Mutating a nanobody against ribosomal protein S6

The target was 30S ribosomal protein S6 from a marine sediment metagenome: MRRYEMMMITDSTLGEKEQEDLVSKVKDIISKYDAELYSIDKWGEKKLAYSIKGYDIGTYYVLFFSGSNELIEELKRVLKITEGIIRFRIFRREDLEKVE

The starting binder was this nanobody: QVQLQESGGGLVQPGGSLRLSCAASGSIDNIYHMGWYRQAPGKQREQVATILGSGQTFYADSVKGRFTISRDNAKNTVYLQMNSLKPEDTAVYYCNAELVDDDLNPSTSWGQGTQVTVSS

A model of the two together, with the target as the first chain:
């Protein structure tokens, strides 16, 4: 089974509820594809090295999960058009696919 | 820039124990997880253990149940407790850190390594 890490930066000016809604959106997509979410690590706010989409500060999250290529394509499609998501990247973690 | 310094290696008899330490310094806020790898002479470097920022841990099958990775965030230090050591565990052990910059570009930092020798 393929394992992935997704790093995403959200708009830090959003309230707690809106931040939770963004995270829940990701969780719901993962669940829809019968994938397993292993962990979510909230790093908190960090100043960006340069403005991204007009933002200077973002809230960083790292998610670790398993899933199919279809899940990855859906995550990319949805998050690219989701207001409040400043940036995200998804990396396959082949090194974590053979360990427990 | 992140600097990693391993310590705690040495010579030990089969069945013995060692605790490795890896102290991180520099731009440590960019580290998102850390781990241990090892390389025996003539072999490729192999993963031993990884600890994620969430605290979740992973182990190679060959060490599971014998080795424990842990982190002390106050000291920016990761440990590898190695119990029930076998001659097959003889290798140079390397600490690594995986970092992400503000653009989410990943990179890896490595320590210089510490020798572990398990011999009668």
């Amino acid at each position: 089974m393929r394992r992935y890490e997704m790093m995403m930066i959200t708009d830090s000016t959003l309230g707690e509820k809106e931040q939770e809604d963004l995270v829940s959106k990701v969780k719901d997509i993962i669940s829809k594809y019968d994938a397993e979410l292993y962990s979510i690590d909230k790093w908190g706010e960090k100043k960006l090295a340069y403005s991204i989409k007009g933002y200077d500060i973002g809230t960083y999250y790292v998610l670790f999960f398993s899933g199919s290529n279809e899940l990855i394509e859906e995550l990319k499609r949805v998050l690219k058009i989701t207001e409040g998501i400043i940036r995200f990247r998804i990396f396959r973690r082949e090194d974590l696919e053979k360990v427990e | 820039q992140v600097q990693l310094q391993e310590s705690g290696g040495g010579l030990v008899q089969p069945g013995g124990s060692l605790r490795l330490s890896c102290a991180a310094s520099g731009s440590i806020d960019n580290i998102y997880h850390m781990g241990w790898y090892r390389q025996a002479p003539g072999k490729q470097r192999e993963q031993v253990a990884t600890i994620l920022g969430s605290g979740q841990t992973f182990y190679a099958d060959s060490v599971k149940g014998r080795f424990t990775i842990s982190r002390d965030n106050a000291k920016n230090t990761v440990y590898l407790q190695m119990n029930s050591l076998k001659p097959e565990d003889t290798a140079v052990y390397y600490c690594n850190a995986e970092l992400v910059d503000d653009d989410l570009n990943p990179s890896t930092s490595w320590g210089q390594g510490t020798q572990v020798t398990v011999s009668s």

The site lay across the target's β-sheet, where M7, I9, W43, F64 and F91 sat among charged residues such as E5, D41, R87 and R89. It extended to the loop around Y50 and the tail from R93 to E100. Nanobody residues are numbered sequentially along the chain, with no antibody scheme. All structures and outcomes here were computed, so every statement about binding is a prediction and none is a measurement.

The first design carried F58->A in the nanobody's CDR2, where the phenylalanine had rested against target F64, L96, V99 and E100. As I read the prediction, this was a large loss for binding. The variant could not be placed reliably, probably because a methyl group left that mostly hydrophobic patch unfilled.

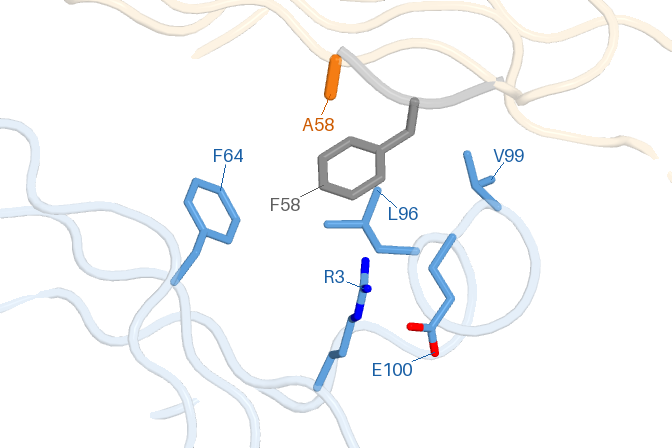
F58->A near target F64, L96, V99 and E100, with the old side chain gray, the new one orange and target residues blue. The close-ups each come from a single predicted structure, whose polar contacts are dashed; the discussion ignores those that don't recur across predictions.

Y32->L changed a CDR1 tyrosine that lay against target M7 and W43. The predicted effect was an improvement, and this became the best design so far. Leucine kept W43 and met E5 and V62 in place of M7, suggesting that a flexible aliphatic chain fitted this spot better than a flat ring. The gain came despite the loss of hydrogen bonds from the backbones of nanobody D29 and D102.

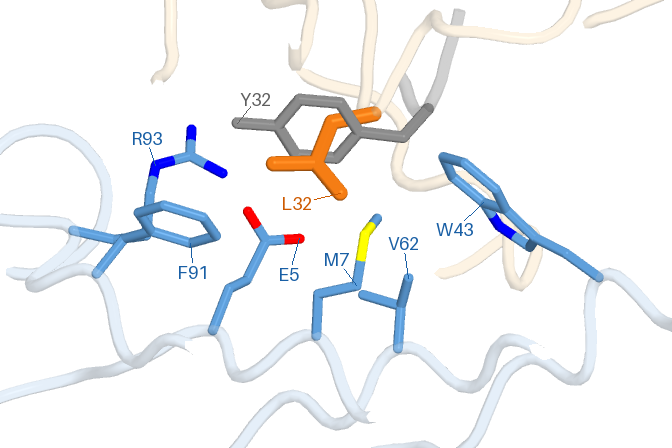
Y32->L near target E5, M7, W43 and V62.

With L32 carried forward, D103->P replaced a CDR3 aspartate that leaned on and hydrogen-bonded to target Y50 and formed a salt bridge with R87. Compared with the best design so far, it ranked far lower for predicted binding. No dependable complex emerged. Proline restricts the backbone and lacks an amide hydrogen, so it may have distorted the loop.

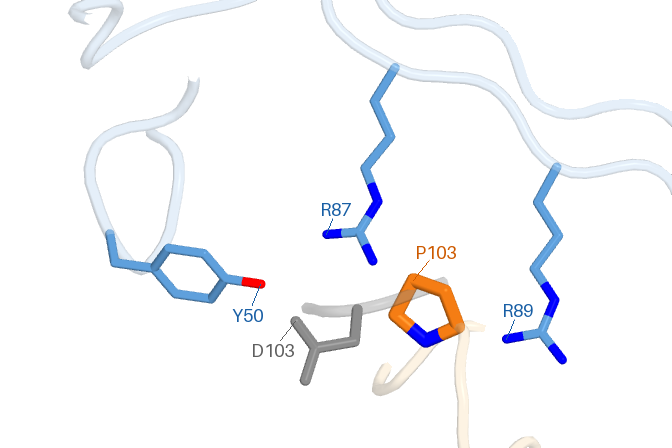
D103->P laid onto the earlier design's pose, near target Y50, R87 and R89.

S54->Y altered a CDR2 serine whose backbone hydrogen-bonded to target D41. The mutation seemed to diminish predicted affinity. Tyrosine lay against D41 but the hydrogen bond was gone, apparently a poor trade even though nanobody D102 regained its bond to target Y60.

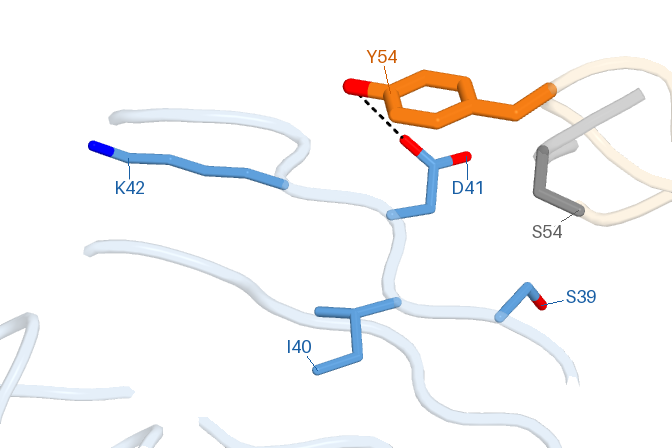
S54->Y near target S39, I40, D41 and K42.

L32->H swapped out the leucine touching target E5, W43 and V62. The model flagged it as probably much looser than the best design so far. Histidine sat against M7 and W43, as tyrosine had, and lost E5 and V62. A polar ring was plausibly a poor match for these largely nonpolar neighbors.

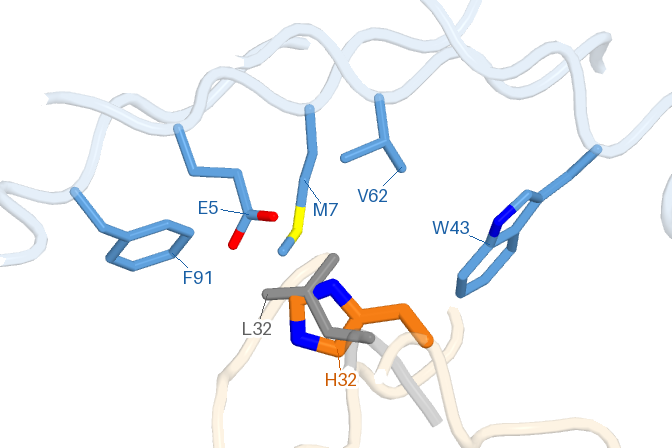
L32->H near target E5, M7, W43 and V62.

One design combined N30->V, G53->P and Y59->D. Nanobody N30 had grazed target W43 and K46, G53 had just reached D41, and Y59 had shared a backbone hydrogen bond with E100. I read the computed result as a heavy loss for binding. The model found no convincing placement. Proline could have strained CDR2, but the three effects could not be separated.

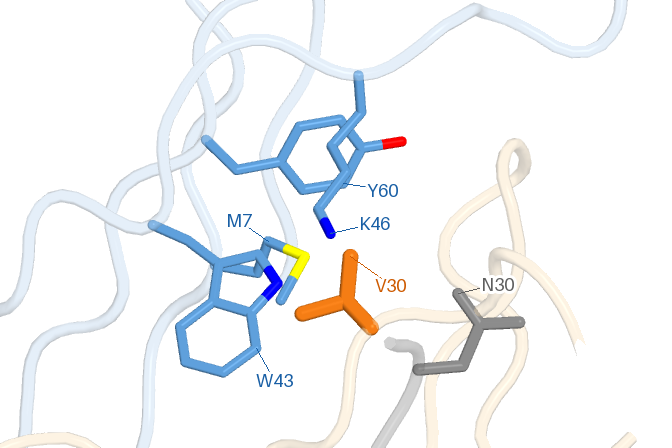
N30->V near target M7, W43, K46 and Y60.

L32->V shortened the side chain that contacted target E5, W43 and V62. The computed verdict was a probable impairment. Valine held on to W43 and V62 but no longer reached E5, and nanobody E98 now sat near that same glutamate, like charge to like. Nonpolar character alone seemed insufficient here without leucine's length.

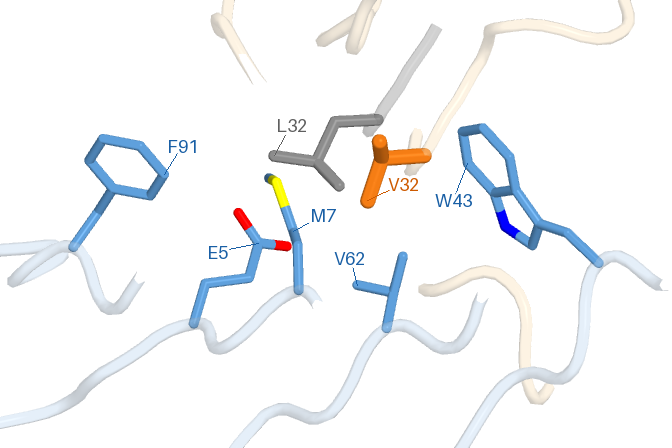
L32->V near target E5, W43 and V62.

N105->P removed a CDR3 asparagine that hydrogen-bonded to target R89. Set against the best design so far, it ranked far lower for modeled binding. Its position on the target was uncertain. Either the missing polar side chain or proline's constraint on the loop could have been responsible.

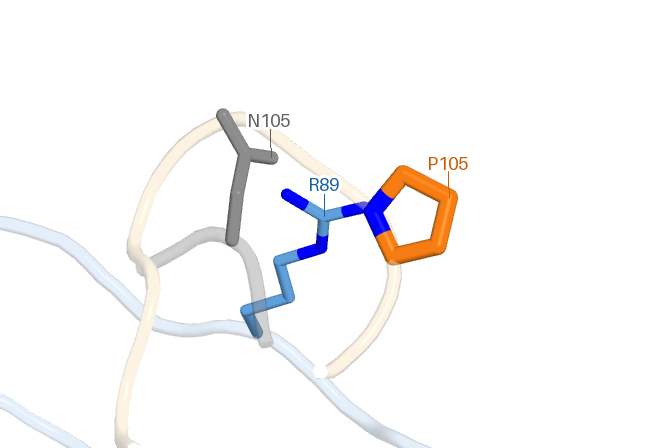
N105->P laid onto the earlier design's pose, near target R89.

D103->E lengthened the acid that engaged target Y50 and R87. This seemed to leave predicted affinity intact, and the aspartate stayed. Glutamate preserved the Y50 interactions and gave up the R87 salt bridge, while its backbone bonded to R89. That salt bridge was apparently replaceable.

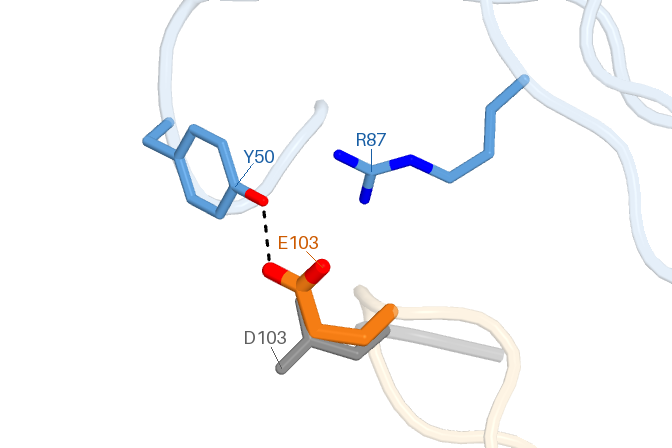
D103->E near target Y50 and R87.

I31->V trimmed a CDR1 residue that only brushed target W43. The prediction flagged it as probably indistinguishable from the best design so far, which kept I31. Valine brushed W43 too, so the missing methyl group had likely contributed little. Nanobody S54 lost its bond to target D41 without evident cost, which suggests that this bond alone did not explain the S54->Y result.

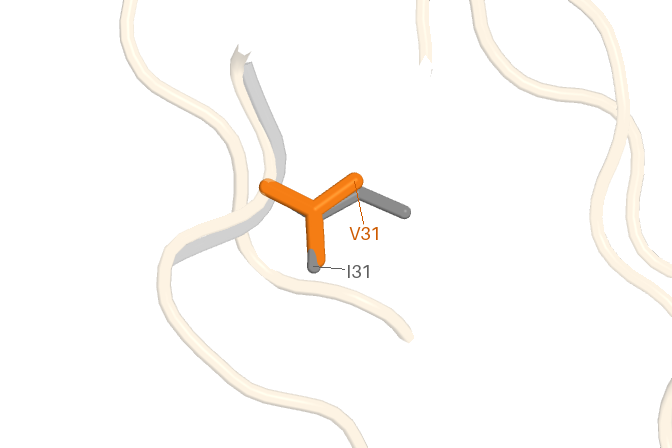
I31->V, with no target residue close enough to be drawn.

G53->D added a side chain where CDR2 had made only glancing contact with target D41. To my eye, the prediction was a large loss for binding. The aspartate hydrogen-bonded to target W43 but pressed against D41, and nanobody S54 lost its bond there. Repulsion between the two carboxylates was the likely problem.

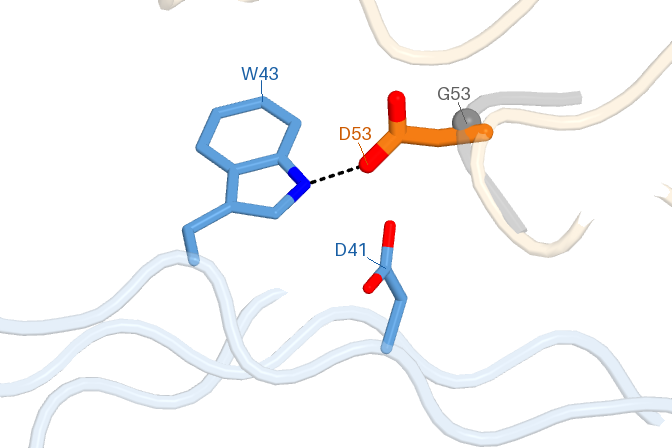
G53->D near target D41 and W43.

L52->S, G53->I and L104->G arrived together. Nanobody L52 had touched target F64, G53 had skimmed D41, and L104 had nestled among M7, I9, R87, F88 and R89. The predicted effect was a severe impairment. The complex could not be modeled with confidence. Stripping away two leucines probably cost substantial hydrophobic contact, though no single mutation could be blamed.

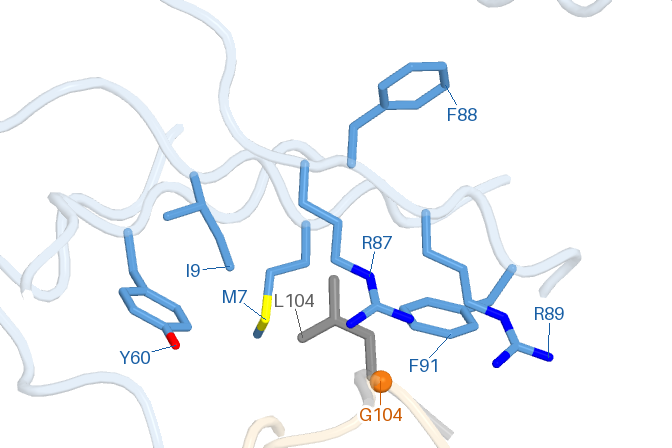
L104->G laid onto the earlier design's pose, near target M7, I9, R87, F88 and R89.

F58->I replaced the ring that, in the best design so far, covered target F64, V99 and E100. Against that design, the variant ranked lower for predicted binding. Isoleucine retained only F64, and nanobody Y59 lost its backbone bond to E100. New hydrogen bonds, from nanobody H33 to target E5 and from Y37 to D95, did not appear to compensate. Together with the alanine result, this suggested that the patch needed a broad hydrophobic side chain.

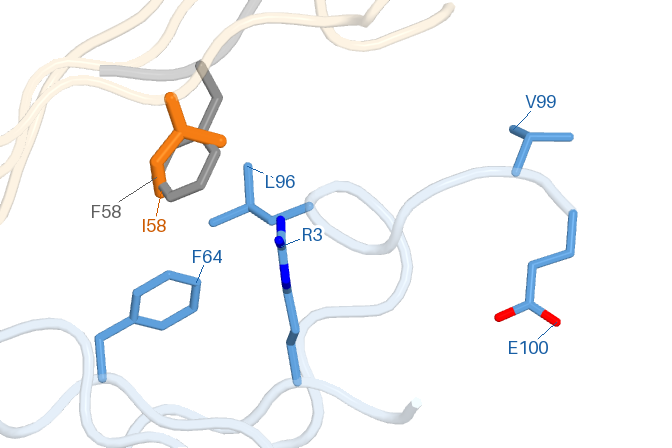
F58->I near target F64, L96, V99 and E100.

H33->W enlarged a CDR1 histidine that lay along target R93 and hydrogen-bonded to it. The mutation seemed to cut modeled affinity sharply. No trustworthy arrangement was found, and the indole may have been too bulky to reproduce histidine's polar contact.

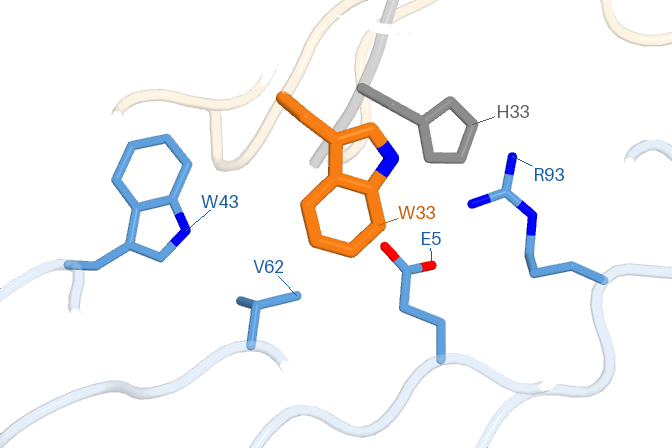
H33->W near target E5, W43, V62 and R93.

H33->V put a small nonpolar residue in place of that same partner of target R93. It was flagged as likely to bind much more loosely, again with no reliable placement. Since both a larger and a smaller residue fared badly, histidine's particular mix of shape and hydrogen bonding probably mattered.

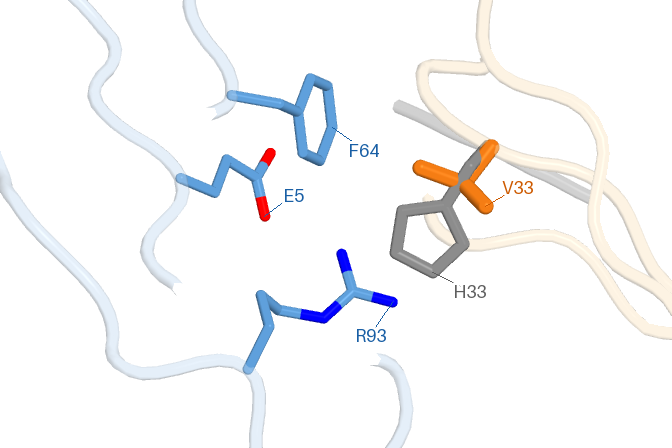
H33->V near target E5, F64 and R93.

G53->F introduced a ring at the glycine on the fringe of target D41. The way I saw the prediction, it was a large gain for binding, and it became the best design so far. Phenylalanine settled against target D41 and W43, while nanobody H33 picked up a hydrogen bond to E5. A few contacts disappeared, including nanobody T50 with target L96. The ring probably filled vacant space beside the tryptophan without the repulsion that aspartate had brought.

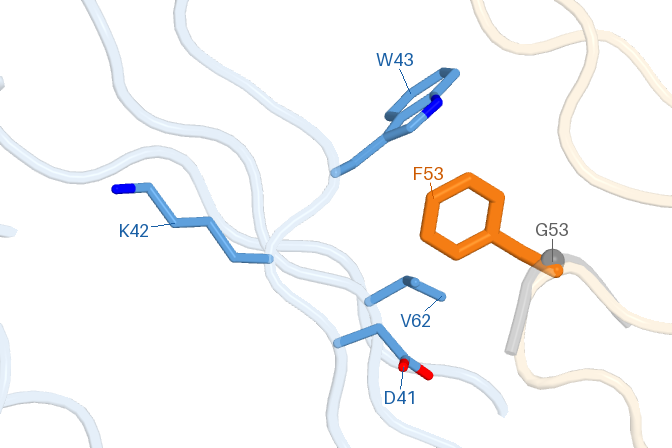
G53->F near target D41, K42, W43 and V62.

With L32 and F53 in place, a design combined N30->Q, L104->F and P106->L. Nanobody N30 had lightly touched target W43 and K46, and P106 had rested on F91. L104 had contacted M7, I9, Y60, R87, F88 and R89, with a backbone bond to R89. The computed verdict was a probable impairment. F104 and L106 kept the same partners, Q30 made no lasting contact, and nanobody D102 lost a salt bridge to target K46. These contacts did not clearly explain the decline.

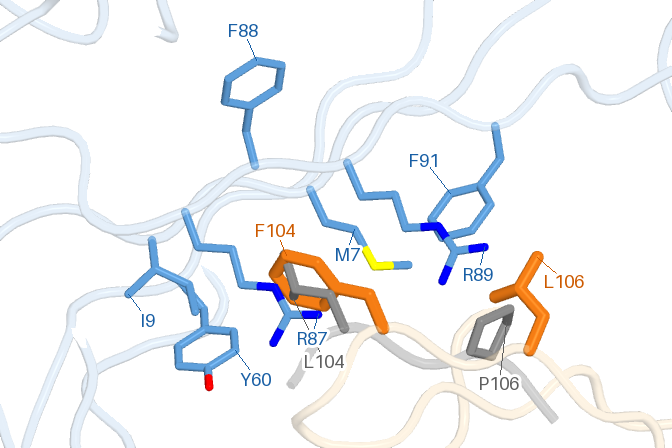
L104->F and P106->L near target M7, I9, Y60, R89 and F91.

Another design combined N30->S, D103->R and P106->K. Nanobody N30 had grazed target W43 and K46, D103 had engaged Y50 and bonded to R87 through its backbone, and P106 had sat on F91. Compared with the best design so far, it ranked higher for predicted binding, and all three mutations were kept. S30 only brushed W43, and R103 lay against target I52, although near the positive R87. K106 touched M7 and F91 and formed a salt bridge with E5, while also approaching the positive R93. That bridge may have helped, but no mutation was isolated. The D102 bridge to target K46 vanished here too, making its loss a weak explanation for the previous result.

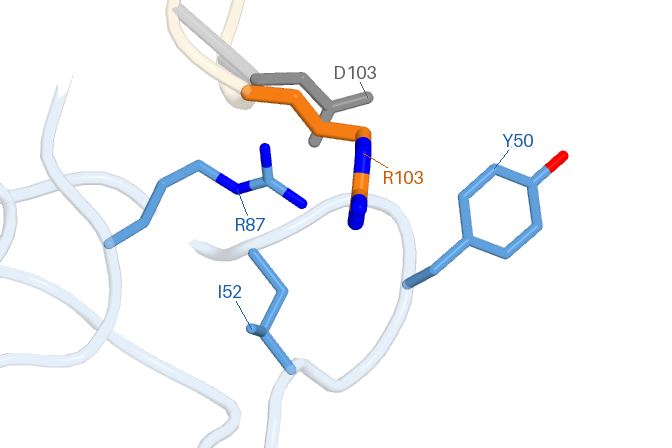
D103->R near target Y50, I52 and R87.

That design was the best overall, carrying N30->S, Y32->L, G53->F, D103->R and P106->K: QVQLQESGGGLVQPGGSLRLSCAASGSIDSILHMGWYRQAPGKQREQVATILFSGQTFYADSVKGRFTISRDNAKNTVYLQMNSLKPEDTAVYYCNAELVDDRLNKSTSWGQGTQVTVSS

It had a confidently modeled interface and ranked far above the starting nanobody for predicted binding.

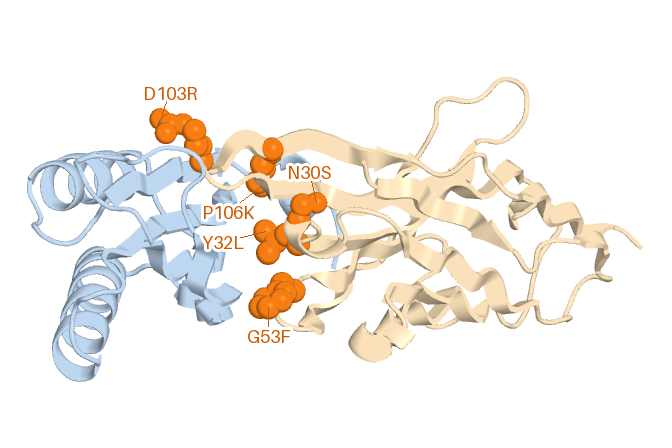
The final complex, with the target pale blue, the nanobody pale orange and side chains that differ from the start as orange spheres.

For this target, the predictions favored well-fitted hydrophobic side chains: leucine at nanobody position 32 against target W43 and V62, phenylalanine at 53 beside D41 and W43, and phenylalanine at 58 across F64 and the tail. Nanobody L52 on target F64, V100 on M7 and W43, and L104 beside M7 and I9 completed the nonpolar surface, though none was tested alone.

Among polar positions, the predictions favored keeping nanobody H33 near target E5 and R93, and N105 bonded to R89. Position 103 tolerated either acid and, alongside other mutations, arginine. Lysine at 106, reaching target E5, was promising but untested by itself. The predictions argued against an acid at 53 facing target D41, smaller residues at 58, histidine or valine at 32, tryptophan or valine at 33, tyrosine at 54, and proline at 103 or 105.